# Fitting an antibody Fv to a bacterial DUF2442 protein

The target is a bacterial DUF2442 domain-containing protein, and the sequence used here may be just one domain of it.

Target: MDITHVEAIANHRLRVTFREHGSKIFDLRPYLGKGIFKELKNERYFRKVRIVRGGIEWPHQQDLSAETLYYRSVPLR

The binder is an antibody Fv, with a heavy and a light variable domain.

Starting design: VH: QVQLQQSGPELVKPGASVKISCKASGYITELDTASWVKQRPGEGPEWIGRIFMEVGKTSSTGKFKDKATLTADKSSNTAYIHLSSLTSEDSAVYFCARYTGLYRKYYWGQGTTLTVSS VL: DIQMTQSPASLSASVGEAVTITCRLSENVRNNLAWYQQKQGKSPQLLVYRASRLAEGVPSRFSGSGSGTQFSLKINSLQPEDFGTYYCQHRTHSSYTFGGGTKLEIK

Structure prediction before any mutation:
């Protein structure tokens, strides 16, 4: 799973684009009350997401694997 | 307060296969992974690979790709490692470790000793 | 694959002394490096994550430092319970790699 683009969009969601699988939407709202993901409630911080080898990461090392993003996201409408 | 309980020690003959289990006794949240580590006597730990518990996808080092198969049973919160075509080189302690990014917490099992002997 | 060189391979020191263990990597890993302690017969235990953050319950005499390709673990005022083997570990979403270890013996 190669991620080519990640973008924070409204309502704490991510648009994630995969090299050979198009774009999908991942919803972080179920996780915002949990552990270090609580910091992602801050919209400015949430937008700092970056692609890393094998997934995505925020500056304070919240992370999600490319596999999690692929299988837990929904297709764009 | 999560405890990882691994299955008991194994004594097997060369050429056999073995399956080692690692069950969590408490709540581990979504988005967690289970990793397996091999450690031979007098040697440092060697990472085998990991499984993403929620989706069942795995990644492992090339050294173990044909030796180890990682699986999981999400409903019983158990991770497994299957080791095939055993030789004396596979004799080691095998540890499982669980990690969740939501809390940045690691939990370690007690280890499972595998002895491959004729 | 990232090559990791840990030094020294072994070290003897007295209770109350300070020691420093180093880990060098072939690639820049920013702060994605952890330190583990392993007592004989036990699983490895996390001491430091993100190069410098102490894990829960770890005494303040342990400290981690460094970034990029070179990292250190320092133990101030060694205690008898500090003997054992210390490992650095680099992590990615796709792999975890341990250093070769440093055996710390208390004189």
């Amino acid at each position: 799973m190669d991620i080519t683009h990640v973008e924070a969009i409204a309502n704490h969601r991510l648009r994630v684009t995969f090299r050979e699988h198009g774009s999908k939407i991942f919803d972080l709202r179920p996780y915002l009350g949990k552990g270090i993901f609580k910091e992602l409630k801050n919209e400015r911080y949430f937008r700092k997401v970056r692609i890393v080898r094998g997934g995505i990461e925020w500056p304070h090392q919240q992370d999600l694997s490319a596999e999690t993003l692929y299988y837990r996201s929904v297709p764009l409408r | 307060q999560v405890q990882l309980q691994q299955s008991g020690p194994e004594l097997v003959k060369p050429g056999a296969s073995v399956k080692i289990s690692c069950k969590a006794s408490g709540y581990i949240t979504e988005l967690d992974t289970a990793s397996w580590v091999k450690q031979r006597p007098g040697e440092g730990p060697e990472w085998i690979g990991r499984i993403f518990m929620e989706v069942g996808k795995t990644s492992s080092t090339g050294k173990f790709k044909d030796k180890a198969t990682l699986t999981a049973d999400k409903s019983s919160n158990t991770a497994y490692i299957h080791l095939s075509s055993l030789t004396s080189e596979d004799s080691a302690v095998y540890f499982c470790a669980r990690y969740t990014g939501l809390y940045r917490k690691y939990y370690w099992g007690q280890g499972t000793t595998l002895t491959v002997s004729s | 694959d990232i090559q990791m060189t840990q030094s020294p391979a072994s070290l003897s020191a007295s209770v109350g002394e300070a020691v420093t263990i180093t880990c060098r990597l072939s690639e820049n890993v920013r702060n994605n490096l952890a330190w583990y302690q392993q007592k004989q017969g036990k699983s490895p235990q996390l001491l430091v994550y993100r190069a410098s953050r102490l894990a829960e319950g770890v005494p303040s005499r342990f400290s981690g430092s460094g970034s990029g390709t070179q990292f250190s673990l320092k133990i101030n005022s060694l205690q008898p319970e500090d003997f054992g083997t210390y490992y650095c570990q680099h992590r990615t979403h796709s792999s975890y790699t341990f250093g070769g270890g440093t055996k710390l013996e208390i004189k």

The site combines helical residues (Y31, I36, F37, E67, Y71, R72), strand residues (V52, E57, Q61, D63, S65) and loops at K34–G35 and R53–G54. Target residues carry no prefix, while binder residues are marked H: or L: and numbered sequentially along each chain.

At the start, CDR-H1 lies against Y31, CDR-H2 covers S65, E67, Y71 and R72, and CDR-H3 reaches Y31, K34–F37 and Q61. The light chain touches Q61 and G54. Each round is compared with the best design so far, called the reference. All structures and effects on binding here are computed from predicted interfaces, and none is measured.

## Round 1: L:S94T

L:S94T leaves predicted binding essentially unchanged. Neither serine nor threonine at this CDR-L3 position keeps a steady contact with the target, so the extra methyl group has little to act on. The starting design remains the reference.

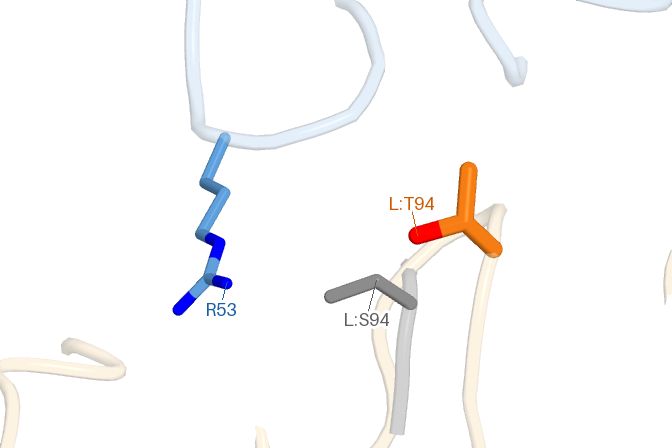
L:S94T near target R53, with the old side chain in gray, the new one in orange and target residues in blue. Dashes in these pictures mark polar contacts in a single prediction; a bond that most other predictions lack is treated as absent in the text.

## Round 2: L:R50Y

L:R50Y outperforms the reference in silico and is carried forward. Both side chains rest against Q61 from CDR-L2, so the local contact hardly explains the gain. Elsewhere, L:E27 picks up a salt bridge with R53, which may help, although L:R30 also comes close to the like-charged target R50.

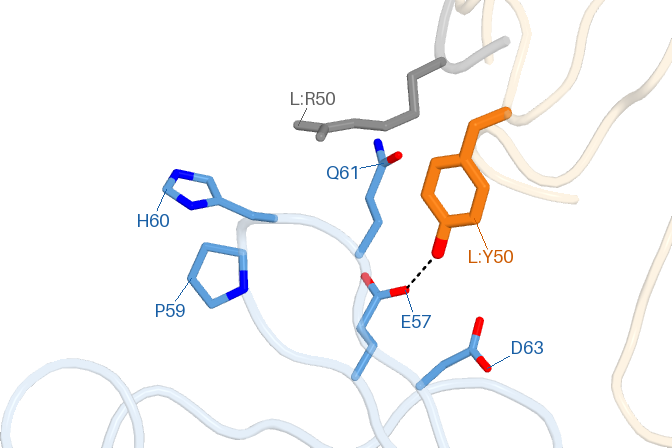
L:R50Y with target E57, P59, H60, Q61 and D63.

## Round 3: H:Y103H

With H:Y103H, predicted binding is weaker, and the swap is dropped. The CDR-H3 tyrosine lies over K34 and G35, where glycine leaves the backbone open to a flat ring. Histidine is smaller and more polar and may cover it less well, but the variant cannot be placed reliably on the target.

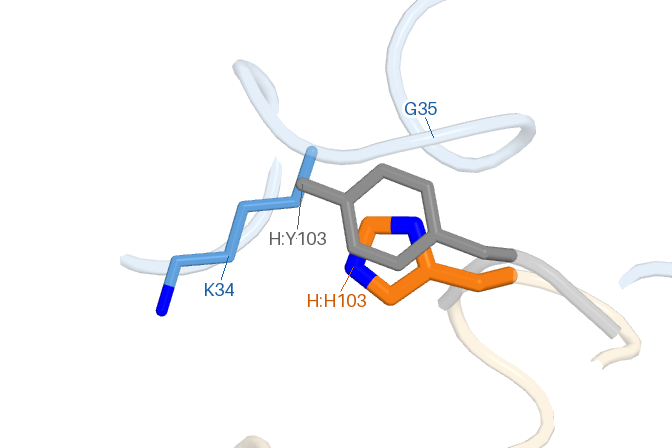
H:Y103H with target K34 and G35.

## Round 4: H:Y103E

H:Y103E also underperforms in silico. A glutamate could in principle pair with K34, yet no dependable binding mode emerges. The tyrosine stays, and its ring seems to be worth more against this loop than a complementary charge.

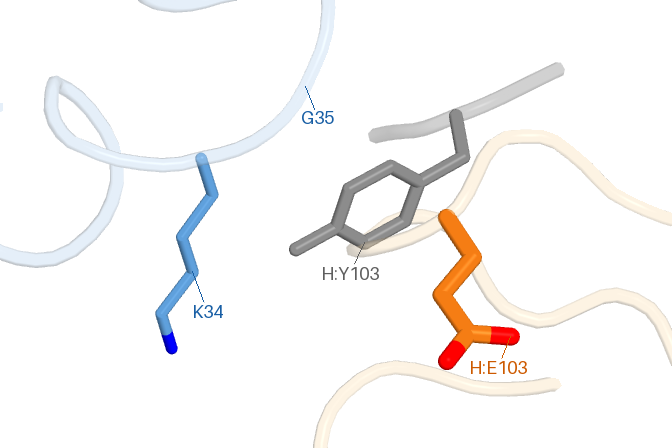
H:Y103E, laid onto the earlier design's pose, with target K34 and G35.

## Round 5: H:F52L

Predicted binding is stronger with H:F52L, which becomes the reference. In CDR-H2, phenylalanine contacts S65 and E67, whereas leucine keeps only E67. The contacts alone do not account for the gain, though a smaller hydrophobic side chain may sit more easily against this helix.

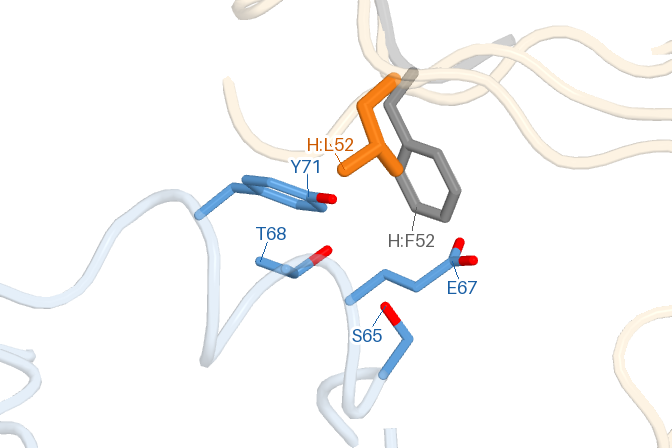
H:F52L with target S65, E67, T68 and Y71.

## Round 6: L:Y50R

L:Y50R, which restores the original arginine, performs about the same in silico. In the current reference the tyrosine hydrogen-bonds to D63, and arginine trades that for a salt bridge with E57. Either acid appears to be an acceptable partner, and the reference keeps its tyrosine.

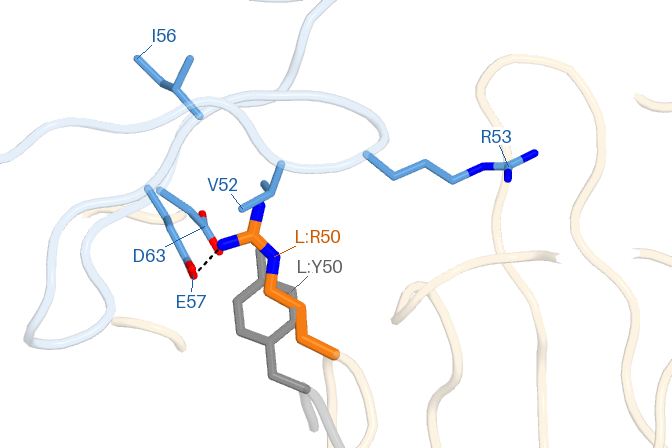
L:Y50R with target V52, R53, I56, E57 and D63.

## Round 7: H:R104G + L:R53N

H:R104G + L:R53N makes predicted binding much weaker and is discarded. H:R104 lies along I36 and Q61, while L:R53 has no persistent target contact. Glycine removes that packing and may loosen CDR-H3, making it the likelier cause. However, the swaps are not separated, and the variant's placement is too uncertain to interpret.

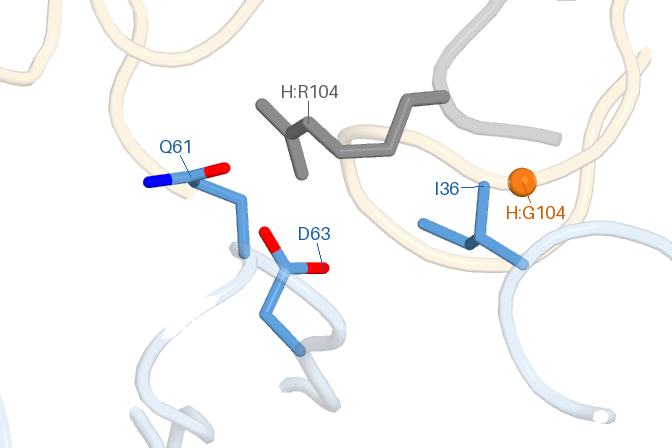
H:R104G with target I36, Q61 and D63.

## Round 8: H:L102T + L:R53S

The pair H:L102T + L:R53S underperforms in silico and is not kept. H:L102 nestles among Y31, K34 and F37, with a backbone-to-backbone hydrogen bond to I36. The variant docks differently, with threonine touching V52 and hydrogen-bonding to D63. L:53 stays clear of the target in both. A short polar residue probably holds the aromatic patch poorly, though the light-chain swap may contribute.

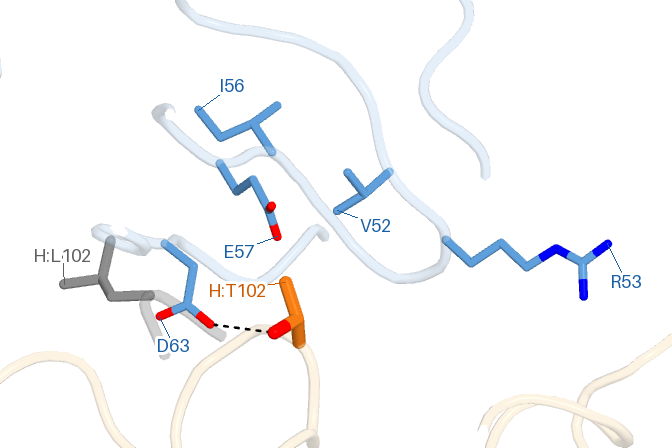
H:L102T, with the old binder laid onto the new pose, and target V52, R53, I56, E57 and D63.

## Round 9: H:E30D

H:E30D makes no real difference to predicted binding, so the reference stands. This CDR-H1 glutamate leans on Y31, hydrogen-bonds to it and forms a salt bridge with R72. The shorter aspartate stays against Y31 but loses the hydrogen bond and pairs with K34. Meanwhile H:E54 gains packing with R72, and L:R53 a hydrogen bond to Q61. With basic partners on both sides, either acid seems to serve.

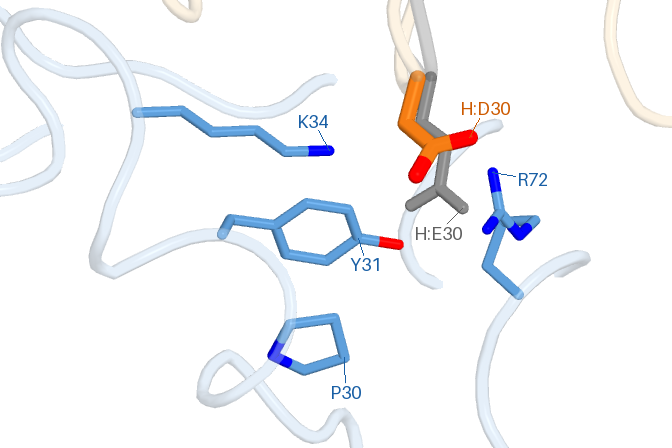
H:E30D with target P30, Y31, K34 and R72.

## Round 10: H:L102M + L:N32S

Predicted binding is weaker for H:L102M + L:N32S, and both swaps are dropped. Methionine keeps leucine's contacts with Y31, K34 and F37 and the backbone bond to I36. L:32 has no stable contact before or after, and L:R91 even gains a salt bridge with D63. The contacts do not explain the loss, and neither swap can be singled out.

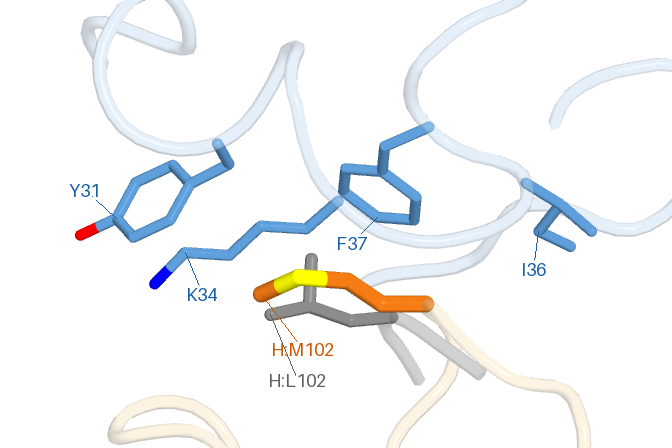
H:L102M with target Y31, K34, I36 and F37.

## Round 11: H:Y99R

H:Y99R underperforms badly in silico and is rejected. The CDR-H3 tyrosine hydrogen-bonds to D63. Arginine might look like a natural partner for that acid, but the model finds no convincing arrangement of the complex. The ring may be needed to position the polar group or support the loop.

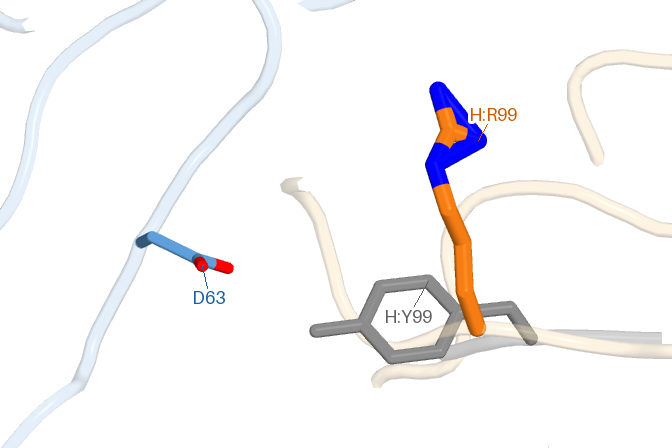
H:Y99R with target D63.

## Round 12: H:E54Q

With H:E54Q, predicted binding is weaker, so the glutamate stays. It forms a salt bridge from CDR-H2 to R72, which glutamine only grazes. Because the side chains are nearly the same shape, the lost charge is the most plausible cause.

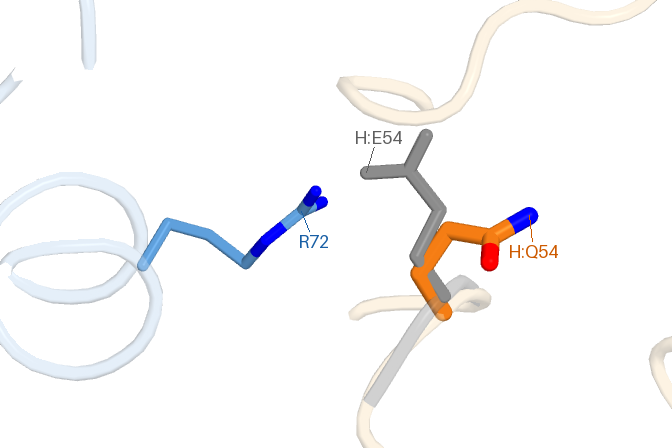
H:E54Q with target R72.

## Round 13: H:E54R

H:E54R makes predicted binding much weaker and is also dropped. The salt bridge is no longer possible, and a positive charge would face R72. No trustworthy pose shows that repulsion, but the order of acidic, then neutral, then basic fits an electrostatic explanation.

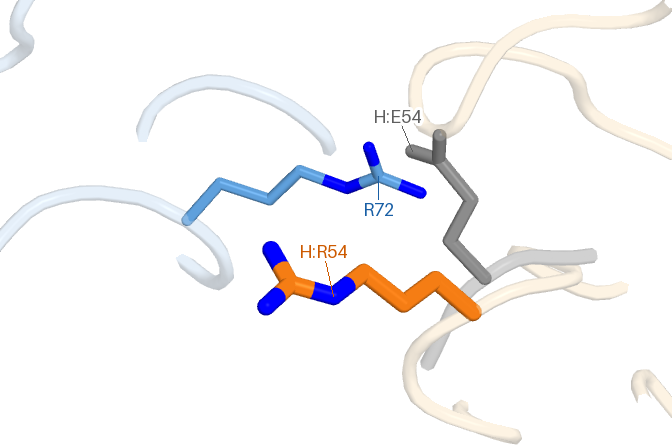
H:E54R with target R72.

## Round 14: L:N32Y + L:Y50R

L:N32Y + L:Y50R outperforms the reference in silico and replaces it. In CDR-L1, asparagine makes no lasting contact, whereas tyrosine reaches R53, lying against it and hydrogen-bonding to its backbone. L:R50 again exchanges the D63 hydrogen bond for a salt bridge with E57. That swap alone was neutral on the same reference in round 6, so L:Y32 probably supplies the gain, possibly in concert with the arginine.

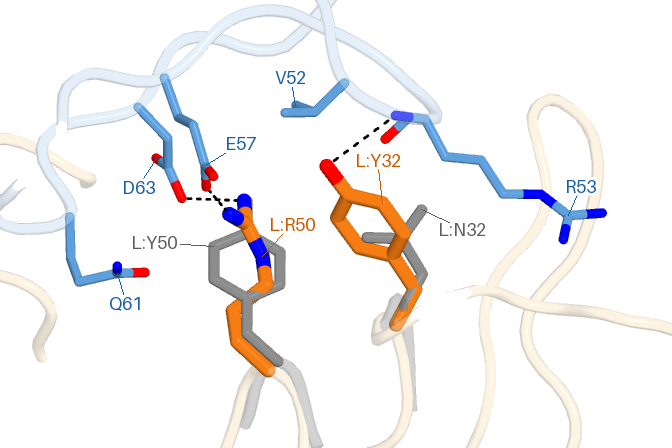
L:N32Y + L:Y50R with target V52, R53, E57, Q61 and D63.

## Round 15: H:Y103R

H:Y103R falls far below the reference in silico and is discarded. The tyrosine now rests mainly on G35. Arginine would replace its ring with a flexible, positive side chain near K34, a likely mismatch, although the variant has no well-defined pose to confirm it.

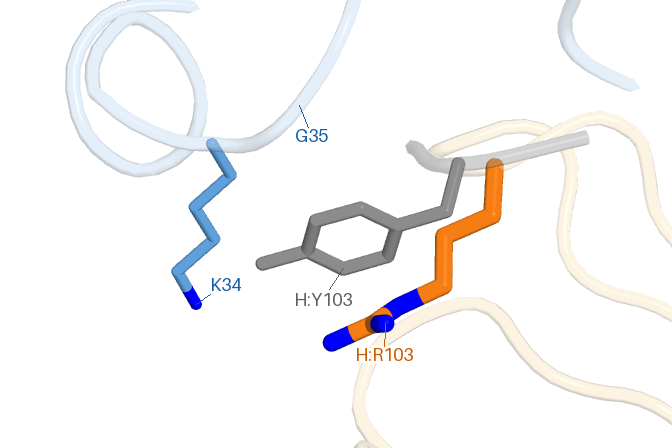
H:Y103R with target K34 and G35.

## Round 16: H:Y103W

Predicted binding is much weaker with H:Y103W, so tyrosine is retained. Tryptophan leaves G35 and only brushes D63 as the interface rearranges. H:L102 loses Y31 and K34, and H:Y99 loses its hydrogen bond to D63. New contacts, from the H:L102 backbone to D63 and from L:H90 and L:T92 to R53, do not appear to compensate. Aromatic character is evidently not enough, and tyrosine's particular size and shape probably matter.

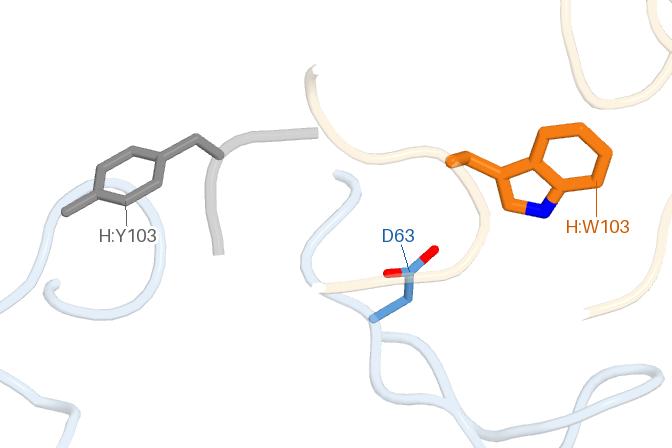
H:Y103W, with the old binder laid onto the new pose, and target D63.

## Round 17: H:L52K

H:L52K underperforms by a wide margin in silico and is not carried forward. Leucine sits against E67, and although lysine could pair with that acid, the complex no longer settles into a credible pose. Together with round 5, this suggests that the position suits a compact hydrophobic residue, perhaps because a charge is costly to bury here.

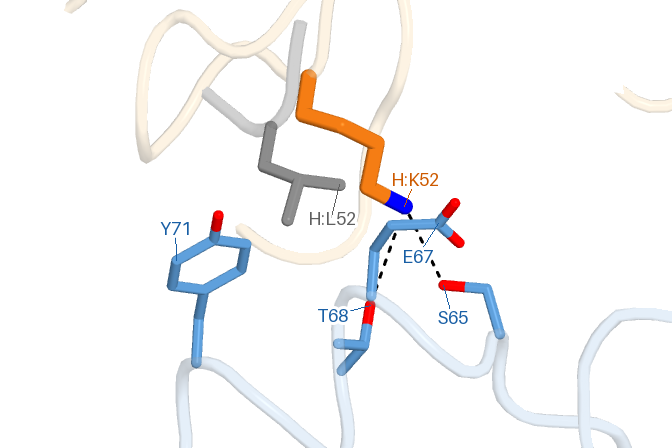
H:L52K with target S65, E67, T68 and Y71.

## Round 18: H:G101P

With H:G101P, predicted binding is much stronger, and the swap is kept. Glycine and proline both make only glancing contact with I36, F37 and D63. H:Y99 gains packing against D63, while the H:E54 salt bridge to R72 is lost. These changes hardly explain so large a gain. Proline restricts the backbone, so it may hold CDR-H3 in a shape that presents its neighbors well.

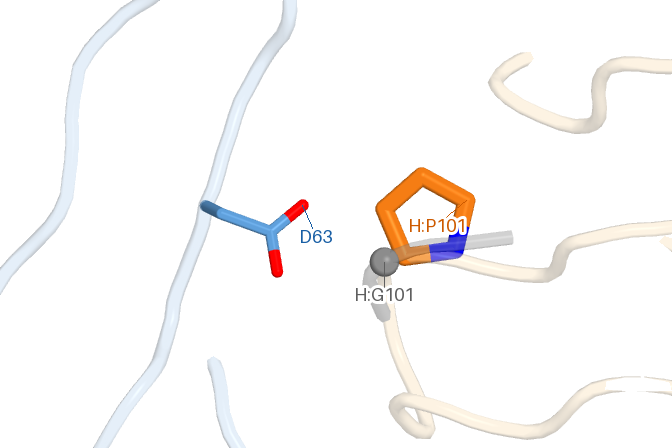
H:G101P with target D63.

## The resulting design

The best design overall comes from round 18. It carries H:F52L + H:G101P + L:N32Y, with L:50 back at its original arginine. It far outperforms the start in silico, and its interface is predicted with confidence.

Final design: VH: QVQLQQSGPELVKPGASVKISCKASGYITELDTASWVKQRPGEGPEWIGRILMEVGKTSSTGKFKDKATLTADKSSNTAYIHLSSLTSEDSAVYFCARYTPLYRKYYWGQGTTLTVSS VL: DIQMTQSPASLSASVGEAVTITCRLSENVRNYLAWYQQKQGKSPQLLVYRASRLAEGVPSRFSGSGSGTQFSLKINSLQPEDFGTYYCQHRTHSSYTFGGGTKLEIK

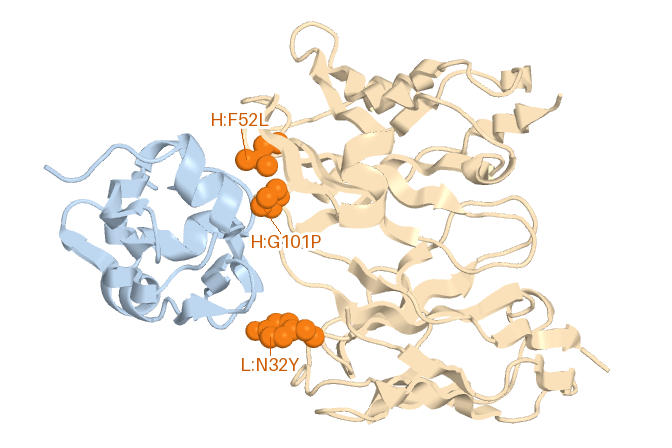
The whole final complex, with the target in pale blue, the binder in pale orange and side chains that differ from the start as orange spheres.

## What this target wants from a binder

The predictions favor an interface centered on CDR-H3. That means a tyrosine at H:99 to hydrogen-bond with D63, proline at H:101, and tyrosine at H:103 over G35. Leucine at H:102 fills the Y31/K34/F37 patch and bonds to the I36 backbone, while H:R104 spans I36 and Q61. These last two look worth keeping, although they were only changed in paired swaps.

Along the E67–R72 helix, the models prefer leucine at H:52, with H:R50 pairing with E67 and H:K57 against Y71. Acids suit the neighborhood of R72. Either glutamate or aspartate serves at H:30, and glutamate is preferred at H:54, though its salt bridge is absent from the final model.

On the light chain, the predictions favor tyrosine at L:32, which finishes against V52, alongside arginine at L:50 facing E57. CDR-L3 covers R53–G55, and L:94 is indifferent to serine or threonine.

The predictions disfavor a neutral amide or, worse, a positive charge at H:54, and every replacement tried for H:Y103. They also argue against trading a fitted side chain for a charge simply because an opposite charge lies nearby, as with H:Y99R, H:L52K and H:Y103E.